A binder for this site on restriction endonuclease subunit S, from Bacillota, had to cover a long hydrophobic stripe while accommodating the charged and polar groups along its edges. The stripe ran mostly along a helix, with lysines near both ends. All structures and binding effects described here were computed, and none was measured in an experiment.

Target sequence: MISHRTESKDRAPSRAQRLAKKGDVFYQTVRPYQMNNYLYDLPHDNYVFSTGYAQMLPNIDSYFLLNSVQNKQFVQHVLDRSTGTSYPAINSSDLSNIEIHVPSKLSEQQKIGSFFKQIDDTIALHQRKLDLLKEQKKAFYKRCLFRGYNYIMTPQKDY

Starting minibinder, 91 residues: MKFFIKVKFEIEDKEFLKGLKRRFVLYDNGDNKVIVDQSVENIPDGNILLTLDANPTDDDEKEIAREIFEALVEKFKESGFEVSASSEDDN

This is the structural model for those sequences.
């Protein structure tokens, strides 16, 4: 009785794609404590994999929303409304009913969003820089173990 | 290991910043992770205090954390923020 091959999309998560537009926030609905949320920030529309995510089309500043939904208090509200013990999940309706505090002025939303975006961008950029330097340092470190590595990498001040 | 960044940050709706806390991975070398606990609070004179509390496990990780936090301070200065920073090393 496989009379209808309708099982394909519902049974193959790799086919669960949605059209994303700039400013859309994708909130992780399965195991939300992992906080793999992201903002689609590309200038042209594209299809993205969306299984296990809720697509939020904000009428407020997008990065403000992204930061608001990653607050520990918000995540606790999501978990309180999630079902399942090992793999908690929240549906889109329950997610949409969780309130956040939003400044009434768009300019304040943008200022707050931009402030936290600078923090996140700086940390991410520097982590990539350190990963690159660590690859170079790993090869260099093996050589410098025979010469006292700390001496090379530390400014000489005689402390 | 705690870093404190005082930032002049004037907004009318200060309730948003109250109690903002998150935990994130600052750096992961495969064997160990440097974890940061972040909090933000209002302090007098239109400032916020950003507290970054890191758990480095060796001197290399301490230096990595310091470099990242110093880069953040420089980024705020480059962006026109009025900032001052301090650190606390618990030996």
């Amino acid at each position: 009785m496989i009379s209808h091959r309708t099982e394909s999309k519902d049974r193959a998560p790799s086919r669960a794609q949605r059209l994303a537009k700039k400013g859309d926030v994708f909130y992780q609905t399965v195991r939300p404590y992992q906080m793999n949320n992201y903002l689609y920030d590309l200038p042209h529309d594209n299809y993205v994999f969306s299984t296990g995510y809720a697509q939020m089309l904000p009428n407020i500043d997008s990065y403000f929303l992204l930061n608001s939904v990653q607050n520990k208090q918000f995540v606790q509200h999501v978990l309180d409304r999630s079902t399942g013990t090992s793999y908690p999940a929240i549906n889109s309706s329950d997610l949409s009913n969780i309130e956040i505090h939003v400044p009434s002025k768009l300019s304040e939303q943008q200022k707050i969003g931009s402030f936290f975006k600078q923090i996140d961008d700086t940390i991410a950029l520097h982590q990539r820089k350190l990963d690159l330097l660590k690859e170079q340092k790993k090869a260099f470190y093996k050589r410098c173990l025979f010469r006292g590595y700390n001496y090379i990498m530390t400014p000489q001040k005689d402390y | 290991m705690k870093f404190f960044i005082k930032v002049k940050f004037e907004i009318e709706d200060k309730e948003f910043l109250k109690g903002l806390k998150r935990r994130f991975v600052l750096y992961d070398n495969g064997d160990n992770k440097v974890i940061v606990d972040q909090s933000v609070e209002n302090i007098p004179d239109g400032n916020i205090l950003l507290t970054l509390d890191a758990n480095p496990t060796d001197d290399d990780e301490k230096e990595i954390a310091r470099e990242i936090f110093e880069a953040l301070v420089e980024k705020f200065k480059e962006s026109g923020f009025e900032v001052s920073a301090s650190s606390e090393d618990d030996n």

In the starting model, binder loop residues 9 to 17 lay around target E108, I112 and F116. The binder's second strand and its helix continued along the site toward target L130. Each variant was made from the running best and compared with it.

## Variant 1

The predicted affinity conferred by L17->M, L20->V and F76->N exceeded that of the starting design. In the loop, M17 kept target F116 and also reached F115, while the shorter V20 on the second strand kept target F116 but left N71. Helix position 76 traded aromatic contact with target F115 and I119 for a hydrogen bond to Q118. No swap could be credited alone, and all three were carried forward.

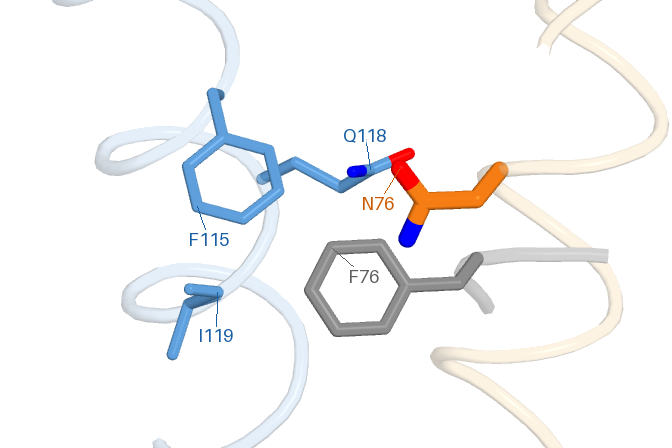
F76->N beside target F115, Q118 and I119, with the old side chain gray, the new one orange and target residues blue. Throughout, dashed lines are the polar contacts of just the one model drawn; the description keeps to bonds found in a majority of the models.

## Variant 2

Following D13->Y and R22->Y, the target was predicted to be bound far worse than by the running best. Loop residue D13 had hydrogen-bonded to target H101, and strand residue R22 had formed a salt bridge with target D120 and a hydrogen bond to N67. The variant could not be placed reliably, so the tyrosines' contacts were unknown. Losing those polar pairings was a plausible cause, and neither swap was kept.

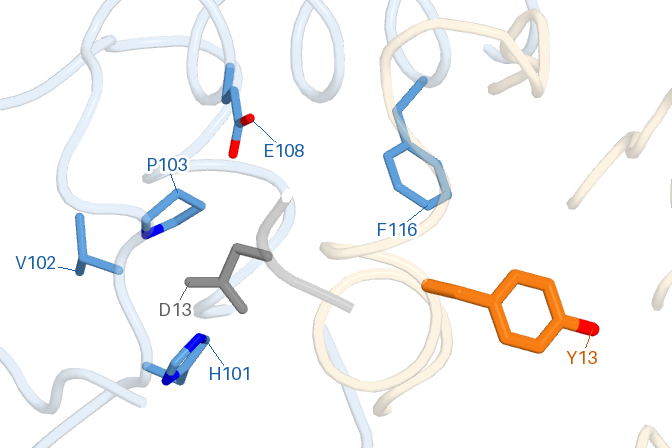
D13->Y, with the variant laid onto the earlier pose, near target H101, P103 and E108.

## Variant 3

Together, E12->Y, F24->Y and I64->K made the binder's modelled binding worse. Loop position 12 lost its salt bridge to target K105. On the helix, I64 had lain against target H126, K129, L130 and L133, whereas lysine retained only L130, perhaps because its charge suited this lysine-rich stretch poorly. Strand residue Y24 gained a hydrogen bond to target D120, but the pose shifted, further obscuring each swap's effect. The set was dropped.

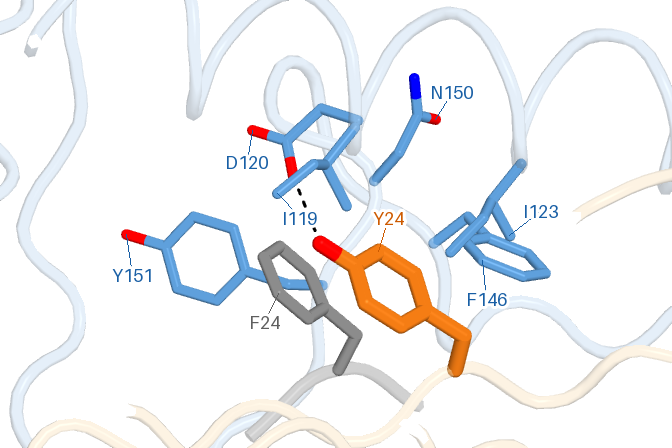
F24->Y with target residues including I119, D120 and I123.

## Variant 4

The variant with F16->P and N76->F was computed to be beneficial. Proline kept the loop's contacts with target F64 and I112 and added H101 and P103; its compact ring may also have steadied the backbone. The restored F76 gave up a hydrogen bond to lie across target F115, Q118 and I119, suggesting that asparagine had not driven the earlier gain. Both swaps entered the running best.

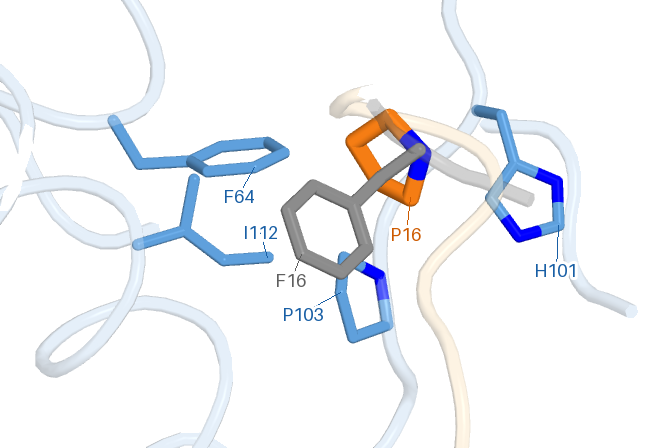
F16->P among target F64, H101, P103 and I112.

## Variant 5

The predicted change in binding for M17->L and F24->Y was an increase. Leucine, back in the loop, held target I112 and F116 but released F115. Y24 preserved the ring's contacts with target I119 and I123 and hydrogen-bonded to D120, a sensible match for the polar edge of a hydrophobic patch. Nearby, binder V20 met target N67, and the backbone of binder K21 paired with that of target Q70.

Both swaps were kept. The setback in variant 3 therefore probably came from the other swaps made there, although Y24 was never tested alone.

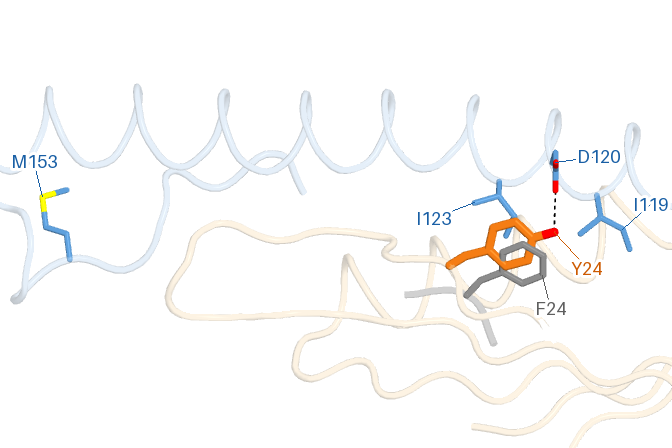
F24->Y beside target I119, D120, I123 and M153.

## Variant 6

With E61->F and F81->Q, predicted affinity trailed that of the running best. On the helix, F61 reached target L133 but forfeited the salt bridge to K134. Loop residue F81 had rested against target K111 and F115, while glutamine only grazed Q118. A new salt bridge from binder D58 to target K137 apparently did not offset these losses, and the pair was discarded.

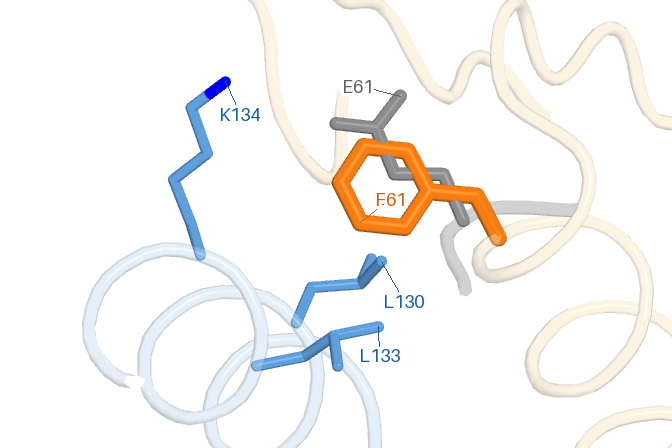
E61->F near target L130, L133 and K134.

## Variant 7

After L17->Y, K21->P and K75->R, the target was expected to be bound less well. Y17 kept target F116 but lost I112. Proline, which has no amide hydrogen and fits strands poorly, no longer made position 21's backbone bonds to target Q70. Helix residue R75 gained a hydrogen bond to target T122, but the running best stood.

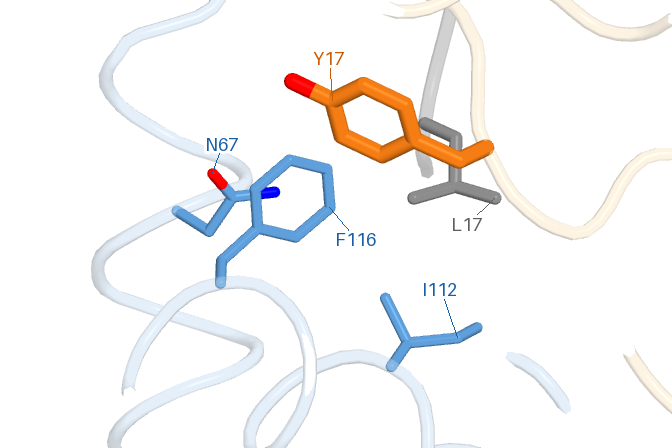
L17->Y with target N67, I112 and F116.

## Variant 8

L26->I and E67->W made the design a poorer binder in the prediction. On the second strand, L26 had only skimmed the target, and isoleucine settled against target I123. Helix residue W67 spread over target H126, K129 and L130 at the cost of a salt bridge to K129. The charge pair may have been worth more than the added coverage, though the backbone pairing with target Q70 also disappeared. Neither swap was retained.

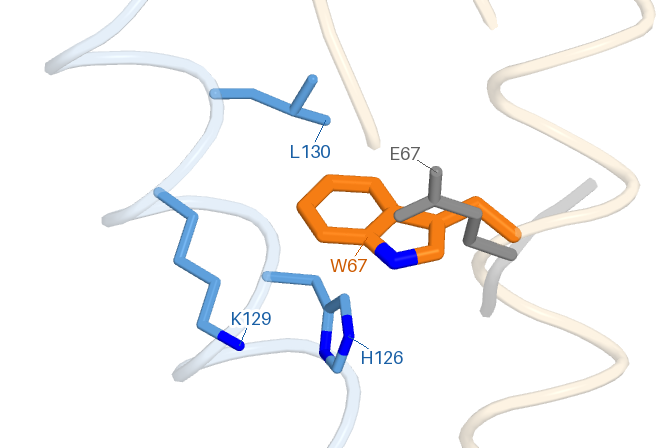
E67->W beside target H126, K129 and L130.

## Variant 9

The computed verdict on L26->I, E67->Q and L72->M was detrimental. This time I26 met target Q127 and L130, and helix residue M72 added target I123 to its contacts with I119 and T122. Q67 replaced the salt bridge to target K129 with a hydrogen bond. As in variant 8, removing the charge coincided with I26 and loss of the pairing with target Q70, so the cause remained ambiguous. The running best was unchanged.

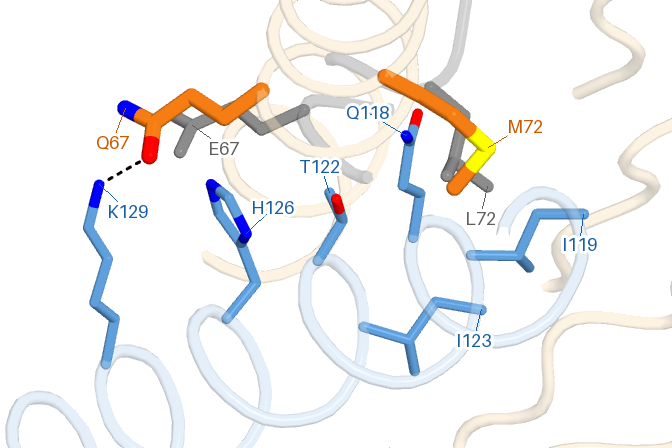
L72->M and E67->Q along target I119, T122, I123 and K129.

## Variant 10

For E15->Y and L26->F, predicted binding showed a large decrease. Loop residue E15 had touched target H101; tyrosine also reached F64, P103 and I112. Strand residue F26 covered target I123, H126, Q127 and L130. However, binder D13 lost its hydrogen bond to target H101, and Y15 may have crowded a patch already served by binder P16. The contacts did not fully explain so large a drop, and both swaps were set aside.

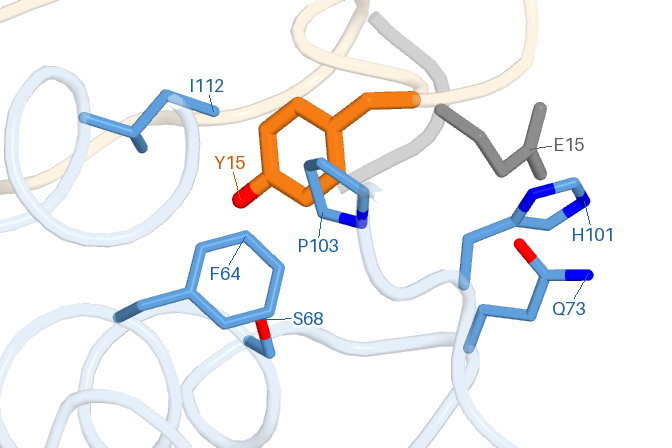
E15->Y among target F64, H101, P103 and I112.

## Variant 11

The modelled affinity with Y27->A and Q38->L fell below that of the running best. On the second strand, Y27 had leaned on target L130 and K134, which alanine scarcely reached. On the third strand, L38 turned a marginal contact with target I119 into a firmer one. Losing the ring probably outweighed that gain, and the pair was not kept.

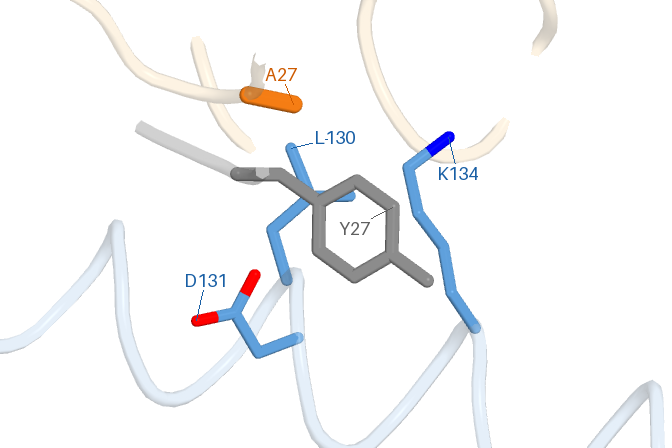
Y27->A opposite target L130, D131 and K134.

## Variant 12

Following L17->V and Y27->E, weaker binding was predicted. The shorter V17 retained target F116 but lost I112, as tyrosine had at this position. E27 found no stable partner despite the nearby target K134, suggesting that a complementary charge could not stand in for the ring's nonpolar surface. Neither swap went forward.

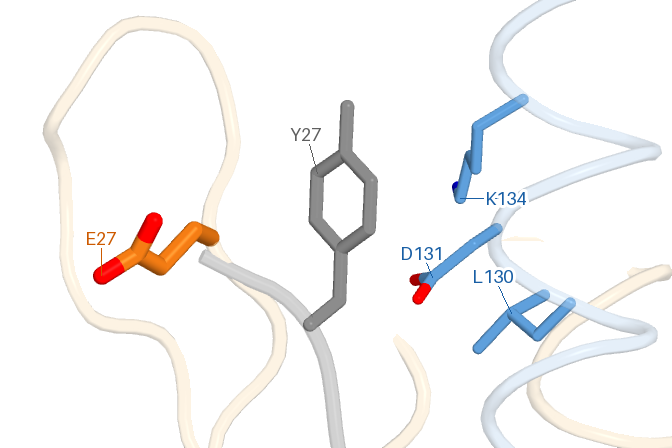
Y27->E near target L130, D131 and K134.

## Variant 13

I11->Y, Y27->F and D60->V left the design binding worse in the model. Loop residue Y11 kept target E108 but lost isoleucine's contacts with K111 and I112. Helix residue V60 stayed on target L133 without the salt bridge to K137. Because F27 still met target L130 and K134, the other two swaps were the likelier causes. All three were dropped.

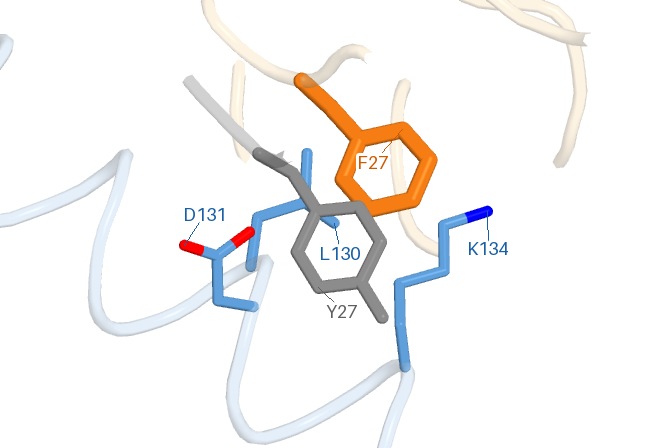
Y27->F beside target L130, D131 and K134.

## Variant 14

The E12->N and I64->Y variant was predicted to be strongly detrimental. N12 kept the backbone hydrogen bond to target E108 and removed a close approach of like charges, but lost the salt bridge to target K105. Y64 held target K129 and L130 while losing H126 and L133, so the larger residue reached less of the helix. These positions had also changed together in variant 3, leaving their shares unresolved. The pair was rejected.

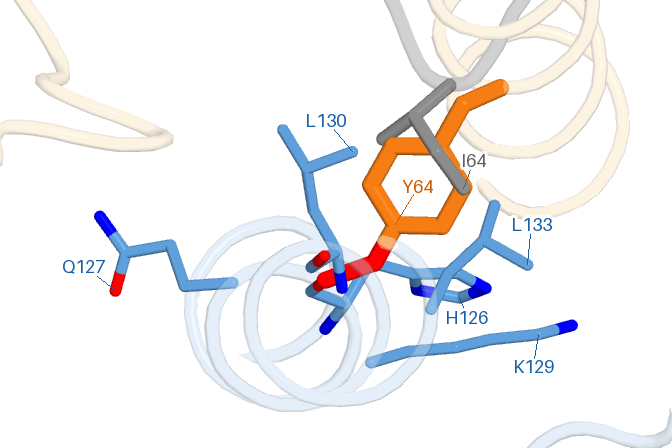
I64->Y with target H126, K129, L130 and L133.

## Variant 15

The computed effect of Y27->A and E61->L was a decrease in binding. A27 made a backbone hydrogen bond to target Q127 but gave up the ring's contacts with L130 and K134. L61 only brushed target L130 and could not form glutamate's salt bridge to K134. Both swaps withdrew from the same patch, a likely reason for the decline, and neither was kept.

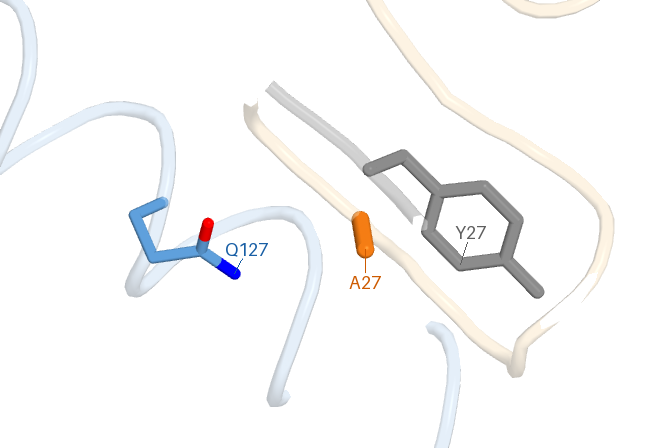
Y27->A near target Q127, with the old binder laid onto the new pose.

## Variant 16

The expected affinity with E67->D and K75->R trailed that of the running best. D67 preserved the salt bridge to target K129. Where helix residue K75 had made little contact, arginine met target Q118, hydrogen-bonded to T122 and formed a salt bridge with D121. These local contacts did not explain the result, although the pairing with target Q70 was lost elsewhere. The swaps were not adopted.

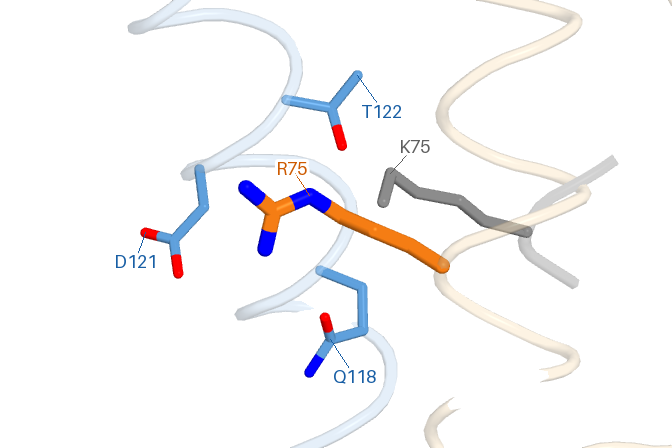
K75->R beside target Q118, D121 and T122.

## Variant 17

After V7->Q and D13->P, the target was predicted to be bound worse than by the running best. Q7, on the first strand, made fuller contact with target F115. P13 kept target P103 but lost the hydrogen bonds to H101 and E108, and neighbouring binder E12 lost its bonds to target K105 and E108. Proline may have distorted this part of the loop, and the running best stayed in place.

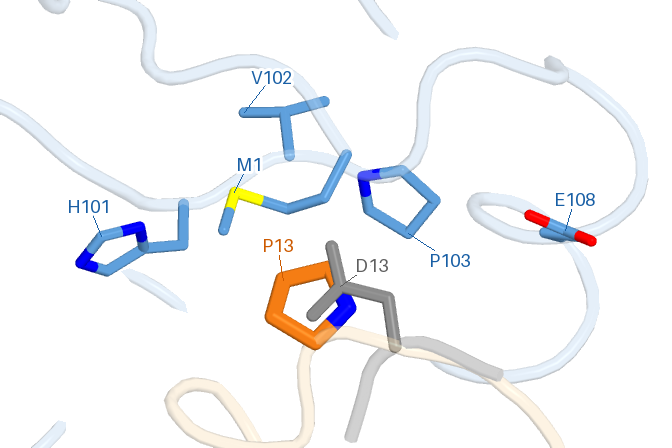
D13->P near target H101, P103 and E108.

## The resulting design and the target's preferences

The overall best was variant 5, whose predicted binding was far better than the start's, with a confidently modelled interface. Positions 17 and 76 had reverted, leaving F16->P, L20->V and F24->Y as the net changes.

Final sequence: MKFFIKVKFEIEDKEPLKGVKRRYVLYDNGDNKVIVDQSVENIPDGNILLTLDANPTDDDEKEIAREIFEALVEKFKESGFEVSASSEDDN

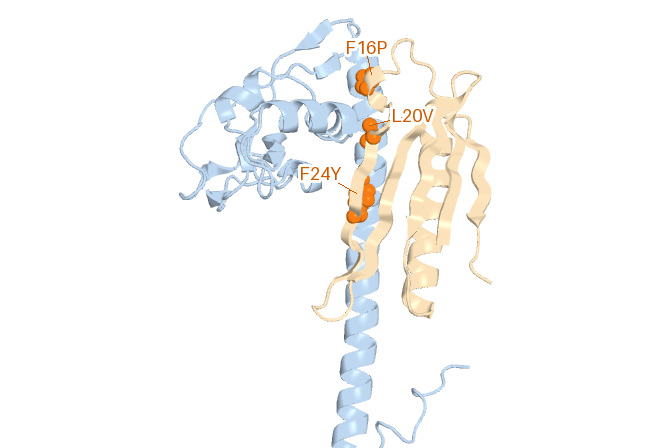
The whole final complex, with the target pale blue, the binder pale orange and side chains that differ from the start as orange spheres.

The predictions favored a continuous nonpolar face on the binder. F9, I11, P16, L17 and V20 covered the region around target I112 and F116, while L72, F76 and F81 covered target F115 and I119. Farther along, aliphatic I64 and an aromatic ring at binder position 27 met target L130.

Along the edges, the predictions favored matched polar groups: binder E12 with target K105, D13 with target H101, R22 and Y24 with target D120, and acidic residues at binder positions 60, 61 and 67 facing the target's lysines. The best design also paired the backbone of binder K21 with target Q70, a contact that many weaker variants lost.

Because swaps always came in groups, the cautions were inferences. The predictions disfavored sets that removed those charges, stripped the ring from binder position 27, put proline at 13 or 21, or placed tyrosine at 11, 15, 17 or 64. Added contacts often accompanied weaker predicted binding, and the favored designs combined close hydrophobic fit with intact polar pairings around it.